The target is a Rieske domain-containing protein from Chloroflexota.

Target sequence: MVEQEFVKVAEVGDVAPGEMTVVRLDRDQILLANVGGTFHAINNMCSHMKGRLAKSWLDDVEVICPFHSSRFSVVTGEALTRPATKSVQTYEVRISGEEILIKSANV

Starting antibody Fv, numbered sequentially along each chain: VH: EVQLVQSGAEVKKPGASVKVSCKASGYTSTLYFIHWVRQAPGQGLEWIGYIHPLLGLATYRRKFQGRVTMTADTSTSTVYMELSSLRSEDTAVYYCARQELIPGTYPGLDYWGQGTLVTVSS VL: DVQVTQSPSSLSASVGDRVTITCRSSQSSYSDEPDSTFSWYLHKPGKAPQLLIYEASNRASGVPDRFSGSGSGTDFTLTISSLQPEDFATYYCQQEHLRRSTFGQGTKVEIK

Folding the sequences together gives this model.
């Protein structure tokens, strides 16, 4: 069965547990995080300073903005600590065999 | 202007550790990473890793994982790179270099320390 | 880690020549990612490396306009439009991808 809205962006082996990468879908830069074998996807741009989140570090489910040390949940996109207050976009992730798919905003 | 001043040359025996310092100065307040890069005699530049001095978090080239540790002391604007279990092939000039954090930009390593010669010999 | 192959390893040229140095990344899909970038450095014996080009084509402050960078995808080029005596040096490209970086093996430019 072909999912018209889901696009392959990576393979499971591309991102070890505790690591992140960036993938491109449409015009978005998407941070893809492997948290204990579960993959989560958020927009790669910090909502406060537009910093690239995947250049920083992953602490369990939290990514740290390198500009102002704000933390975001890779699960919910929420800004967990100031100075950021606005969430970042999340993306739906599916695993199909060895493939990691993300739901396209393209309709 | 930003300056990076490194500690002096070191002579070490195989199996020892070395800790090189890199002190940043300049009155412009900016966010940056400090990278470490080495050059062995007759060889090219080899990237070791970088540290975010304010967060105290570092990333290392996989080859050095487990042997290198980077730390920072924000009160003195100094970062340190410690390399353990030294071998003769670790003989090199070690440089620290700054990468400024600017939104929307991918700056290069614009300011470099003067280099620290580390010699590993028996 | 990304592999970066730089060519040539050395060259000899006369003052006034156009010199071209290339770098090729082993990871083509990551070379055009927005989280990947290429930089170029000049390194003379006894000196620290000097940044020439960042983000593939932007000259660093104080770098003469005879130095230019170009490229995208997996192939990147440094061009010296008219070689000067002070351009005798070893040149390195650097690819940064996410939180890791790799230098090319270097190109030694010798003045004839």

Every structure and binding outcome here is a computed prediction, with nothing measured in an assay.

What happens if we change heavy-chain Leu57 to Ile, heavy-chain Leu101 to Tyr and light-chain Asp35 to Tyr? The original residues rest against target Trp57, Phe67 and Val22, respectively. The combination is predicted to diminish binding sharply. No reliable complex emerges, so we have no new contacts with which to assign blame.

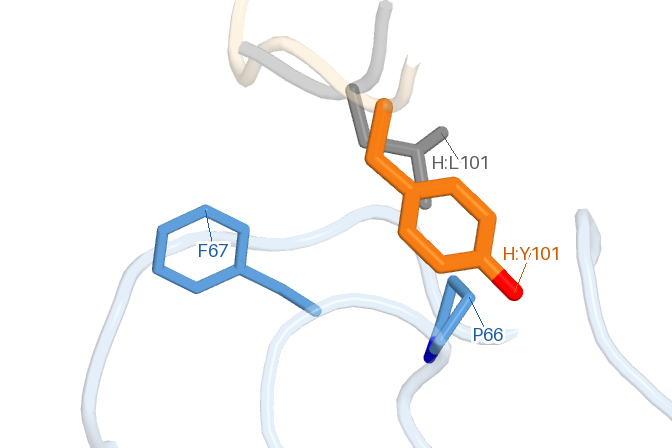
Heavy-chain Leu101 to Tyr beside target Pro66 and Phe67, with the old side chain gray, the new one orange and target residues blue. Only one of the repeated predictions is pictured each time, with dashes for its possible hydrogen bonds; some don't hold up in repeat predictions, and the text doesn't count them.

How about heavy-chain His52 to Asp and Leu57 to Phe, with light-chain Glu33 to Asp? Both heavy-chain residues touch target Trp57, and His52 also meets target Pro66 and hydrogen-bonds to its backbone. Glu33 only grazes target Val22 and Arg24. By the model, this variant is far less likely to bind. Its placement is uncertain, perhaps because a carboxylate and a bulkier ring suit the Trp57 patch poorly.

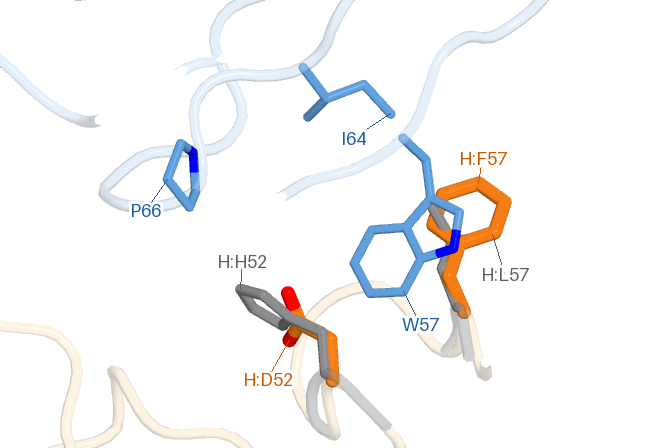
Heavy-chain Leu57 to Phe and His52 to Asp near target Trp57, Ile64 and Pro66.

What do you expect from heavy-chain Leu55 to His and Gln99 to Trp, plus light-chain Asp35 to Glu? Leu55 brushes target Ser56, Ile64 and Ser69, Gln99 just reaches target Lys55, and Asp35 contacts target Val22. Predicted binding falls steeply, with no dependable docking. Crowding by the tryptophan is one possibility among several.

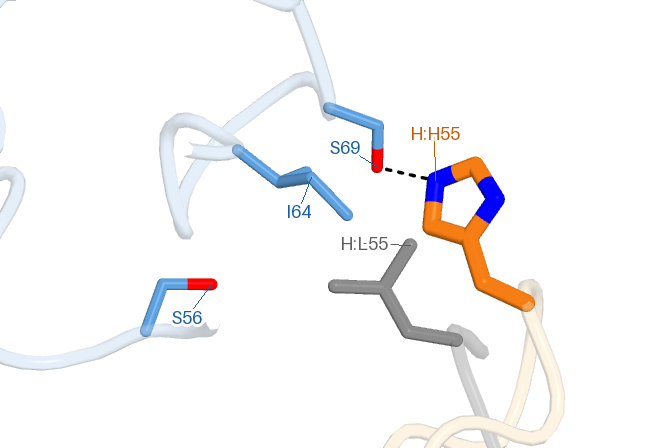
Heavy-chain Leu55 to His beside target Ser56, Ile64 and Ser69.

And heavy-chain Leu31 to Met with Ala58 to Ser? Leu31 lies against target Phe67, while the Ala58 backbone hydrogen-bonds to target Trp57. Binding is predicted to stay about the same, so we keep the starting design. Both contacts survive, plausibly because methionine remains hydrophobic and serine remains small, although heavy-chain Tyr50 loses its hydrogen bond to the target Lys55 backbone.

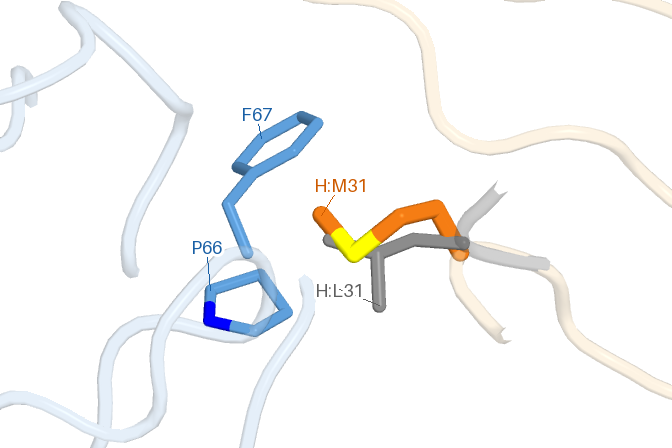
Heavy-chain Leu31 to Met near target Pro66 and Phe67.

What follows from heavy-chain Leu54 to Glu, with light-chain Glu33 to Tyr and Leu98 to Gly? Leu54 has no lasting target contact, Glu33 skims target Val22 and Arg24, and Leu98 leans on target Thr21 and Val22. These mutations are predicted to boost binding, and all three enter the best design so far.

Neither Glu54 nor Tyr33 engages the target steadily, but the Gly98 backbone hydrogen-bonds to target Lys55. Heavy-chain Phe33 now touches that lysine too, while light-chain Pro34 loses its backbone bond to target Arg52. Removing the leucine may let the loop settle closer, though its contribution is not isolated.

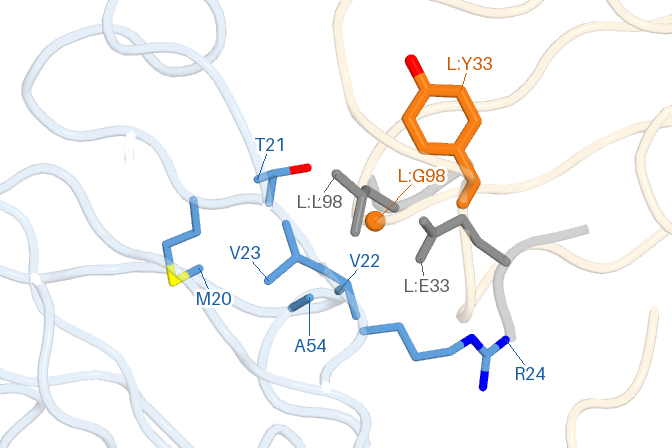
Light-chain Leu98 to Gly and Glu33 to Tyr near target Thr21, Val22, Arg24 and Ala54.

What about heavy-chain Thr105 to Arg and light-chain Thr37 to Leu? Neither threonine touches the target consistently. The model finds this variant more likely to bind, and both mutations carry forward into the best design so far. Arg105 finds no steady partner, but Leu37 lies against target Arg52, and light-chain Asp32 gains a salt bridge to target Arg24. Leucine may suit the hydrocarbon stretch of Arg52, although either mutation could be responsible.

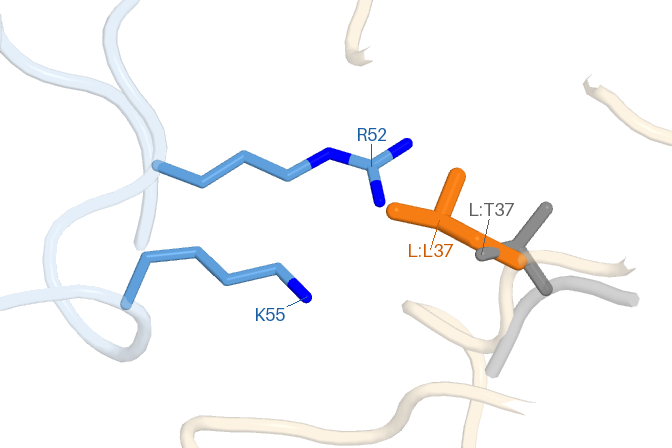
Light-chain Thr37 to Leu beside target Arg52 and Lys55.

How does heavy-chain Ile102 to Phe fare alongside light-chain Leu37 to Phe and Glu96 to His? Ile102 grazes target Phe67, Leu37 contacts target Arg52, and Glu96 forms a salt bridge with target Lys55. The model rates binding much less likely and cannot place the antibody reliably. Removing the negative charge facing Lys55 is a plausible cause, as is the added aromatic bulk.

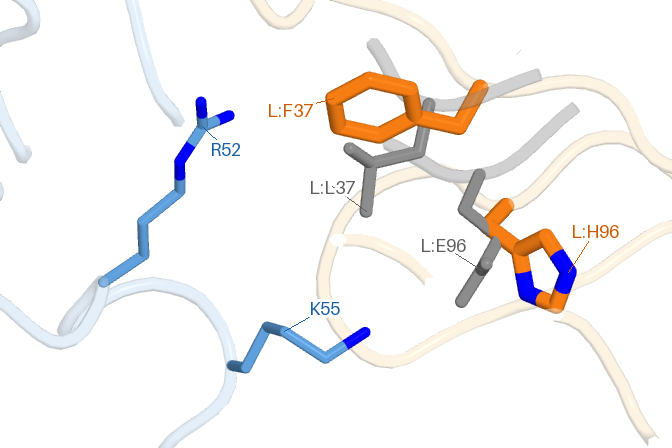
Light-chain Leu37 to Phe and Glu96 to His near target Arg52 and Lys55.

What if heavy-chain Ala58 to Ile accompanies light-chain Ser31 to Phe and Asp32 to Phe? Ala58 bonds through its backbone to target Trp57, Ser31 brushes target Val22 and Val23, and Asp32 pairs with target Arg24. Binding is predicted to diminish greatly.

Light-chain Phe31 reaches target Ala10, Asp14, Thr21 and Val23, but Phe32 touches Arg24 without a salt bridge. Heavy-chain Ile58 loses the backbone bond, and heavy-chain Phe33, Tyr50 and His52 all release Trp57. Those losses probably outweigh the added packing.

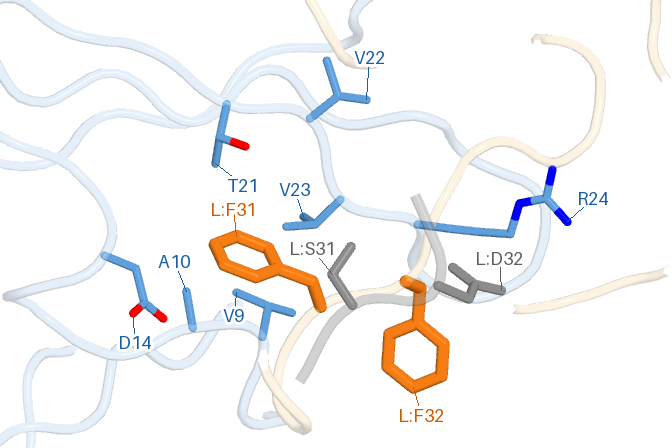
Light-chain Ser31 to Phe and Asp32 to Phe among target Ala10, Asp14, Thr21, Val23 and Arg24.

Where do light-chain Pro34 to Glu and Gly98 to Lys take us? Pro34 nestles against target Val22, Val23, Arg24 and Gln29, with a backbone bond to Gln29, and Gly98 has its backbone bond to target Lys55. This variant is far less likely to bind, by the model.

Glu34 disengages, while Lys98 meets target Asp14 and Thr21 instead. Heavy-chain Arg62 gains a salt bridge to target Glu19, but light-chain Asp35 and Leu37 lose contacts with target Arg52. Proline and glycine may support loop shapes that these long, charged residues disturb.

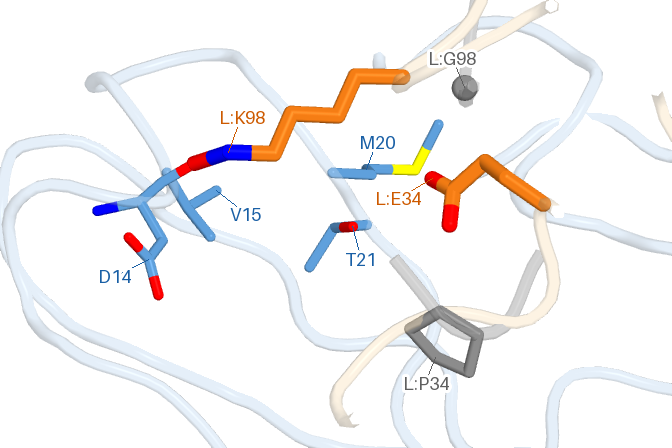
Light-chain Pro34 to Glu and Gly98 to Lys near target Asp14 and Thr21, with the old binder laid onto the new pose.

What would heavy-chain Leu55 to Ser and light-chain Asp32 to Tyr do? Leu55 now rests on target Ile64, and Asp32 makes the salt bridge to target Arg24. The pair is predicted to diminish binding severely. Ser55 only brushes target Ser69, and Tyr32 touches Arg24 without balancing its charge. A new salt bridge from light-chain Arg99 to target Glu19 apparently cannot compensate.

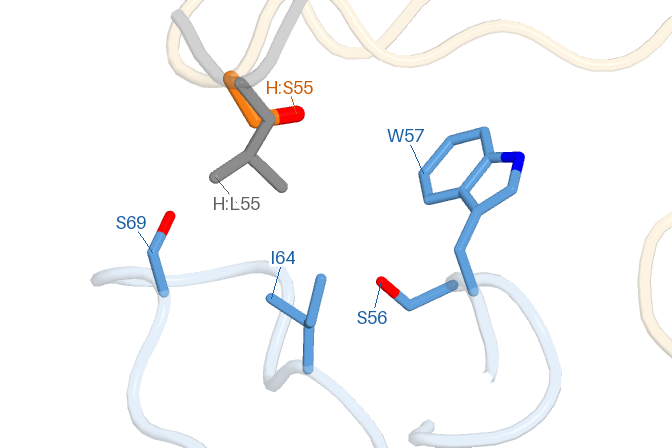
Heavy-chain Leu55 to Ser beside target Ser56, Trp57, Ile64 and Ser69.

How would you judge heavy-chain Phe33 to Tyr, with light-chain Leu37 to Thr and Gly98 to Ile? Phe33 contacts target Lys55 and Trp57, Leu37 meets target Arg52, and Gly98 bonds to Lys55. By the model, the variant is less likely to bind.

Heavy-chain Tyr33 keeps both contacts, but Thr37 lets go, and Ile98 trades the backbone bond for contact with target Thr21, Val22 and Ala54. Light-chain Asp32 loses its salt bridge, while light-chain Asp35 gains one to Arg52. The light-chain mutations seem the likelier cause, since they largely undo earlier changes.

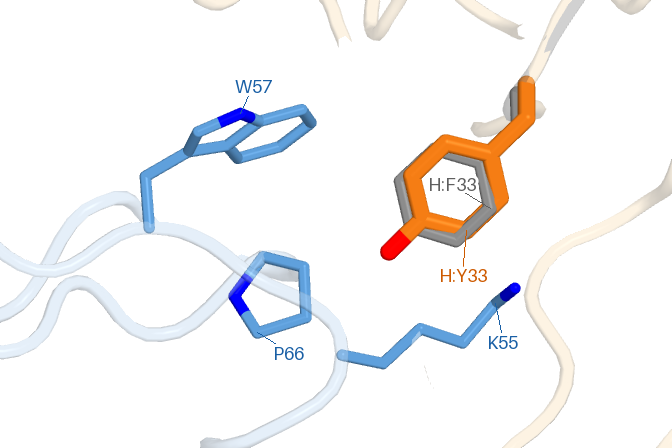
Heavy-chain Phe33 to Tyr near target Lys55, Trp57 and Pro66.

What comes of heavy-chain Phe33 to Leu and Leu55 to Thr, plus light-chain Tyr30 to Val? Phe33 touches target Lys55 and Trp57, Leu55 touches target Ile64, and Tyr30 touches target Ala10. Predicted binding is greatly diminished, and no convincing complex forms. Shrinking all three side chains may leave gaps in the interface.

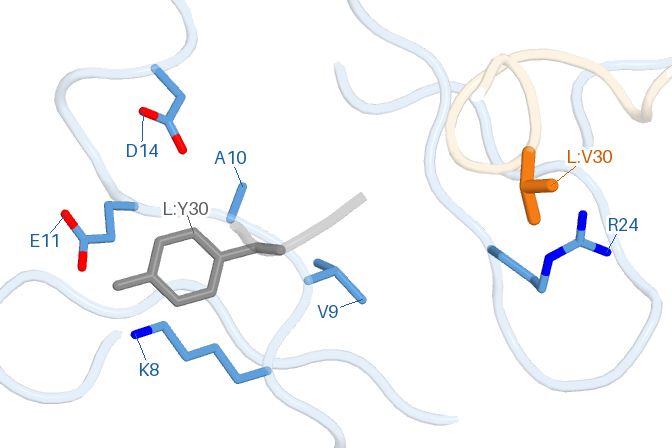
Light-chain Tyr30 to Val near target Val9, Ala10 and Glu11, with the variant laid onto the earlier design's pose.

And heavy-chain Leu31 to Phe with Tyr106 to Val? Leu31 meets target Phe67, while Tyr106 spans target Arg52 and Lys55. The predicted chance of binding hardly moves, and neither mutation is kept. Phe31 adds target His68 to its Phe67 contact, whereas Val106 retains only Arg52. The light chain also gains and loses contacts, so the effects may cancel.

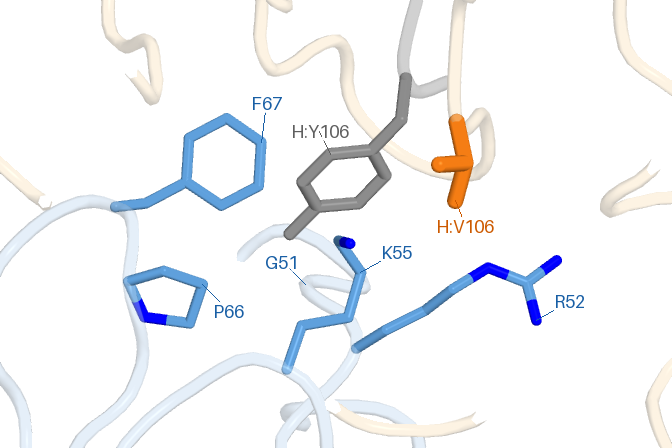
Heavy-chain Tyr106 to Val beside target Arg52, Lys55 and Phe67.

What should we expect of heavy-chain Tyr50 to Lys and Leu57 to Ile? Both residues press against target Trp57, and Tyr50 hydrogen-bonds to the target Lys55 backbone. The model makes binding far less likely and offers no trustworthy arrangement. Lysine may replace the aromatic ring poorly, and isoleucine branches closer to the backbone than leucine, so either could disturb the fit.

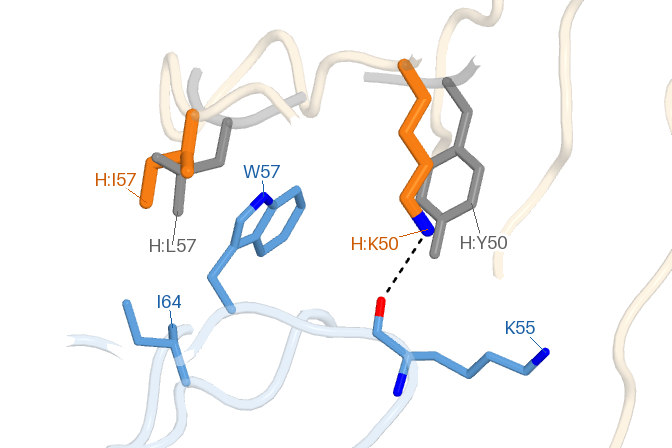
Heavy-chain Tyr50 to Lys and Leu57 to Ile near target Lys55, Trp57 and Ile64.

What happens with heavy-chain Ala58 to Phe and Pro103 to Leu, plus light-chain Gly98 to Asp? Ala58 and Gly98 make backbone bonds to target Trp57 and Lys55, respectively, and Pro103 contacts target Met49 and Phe67. These mutations are predicted to diminish binding sharply.

Phe58 and Leu103 preserve their contacts, but Asp98 bonds to target Thr21 instead. The antibody shifts, and light-chain Pro34 leaves target Val22 and Val23. Losing glycine may contribute, though the bulkier heavy-chain residues could too.

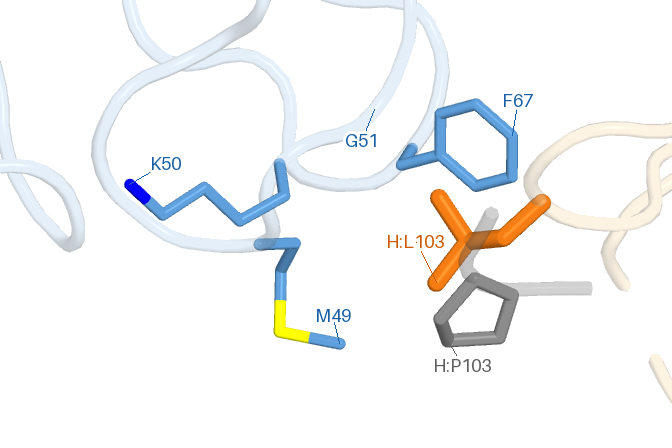
Heavy-chain Pro103 to Leu near target Met49, Lys50, Gly51 and Phe67.

The best design overall carries heavy-chain Leu54 to Glu and Thr105 to Arg, with light-chain Glu33 to Tyr, Thr37 to Leu and Leu98 to Gly. By the model, it is far more likely to bind than the starting design, and its interface is confidently predicted.

Final sequences: VH: EVQLVQSGAEVKKPGASVKVSCKASGYTSTLYFIHWVRQAPGQGLEWIGYIHPELGLATYRRKFQGRVTMTADTSTSTVYMELSSLRSEDTAVYYCARQELIPGRYPGLDYWGQGTLVTVSS VL: DVQVTQSPSSLSASVGDRVTITCRSSQSSYSDYPDSLFSWYLHKPGKAPQLLIYEASNRASGVPDRFSGSGSGTDFTLTISSLQPEDFATYYCQQEHGRRSTFGQGTKVEIK

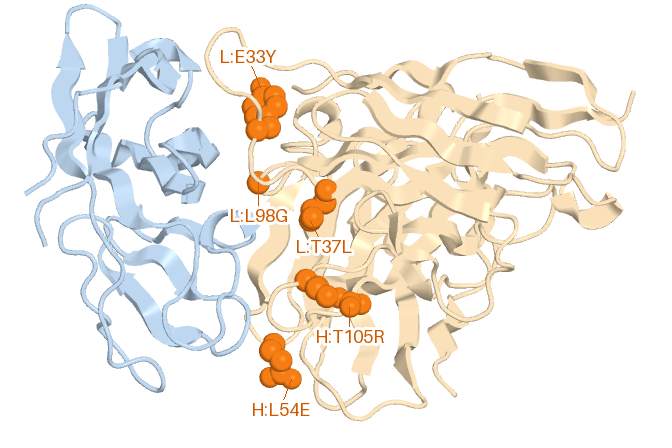
The whole final complex, with the target pale blue, the binder pale orange and side chains that differ from the start as orange spheres.

So what does this target want from a binder? The predictions favor aromatic and hydrophobic packing around target Trp57, supplied by heavy-chain Phe33, Tyr50, His52 and Leu57, with a small residue at heavy-chain 58 offering a backbone bond. They favor heavy-chain Leu55 against target Ile64, and nonpolar residues at heavy-chain 31, 101 and 103 around target Phe67. Heavy-chain 31 and 106 appear to allow some variation.

On the light chain, they favor acidic Asp32 and Glu96 facing target Arg24 and Lys55, Leu37 along target Arg52, Pro34 against target Val22 through Arg24, and Gly98 bonding through its backbone to Lys55. They disfavor giving up those charge pairs for aromatic bulk, putting a side chain back at light-chain 98, or bringing charge into the packing around Trp57. Because every variant combines mutations, each of these preferences remains an inference.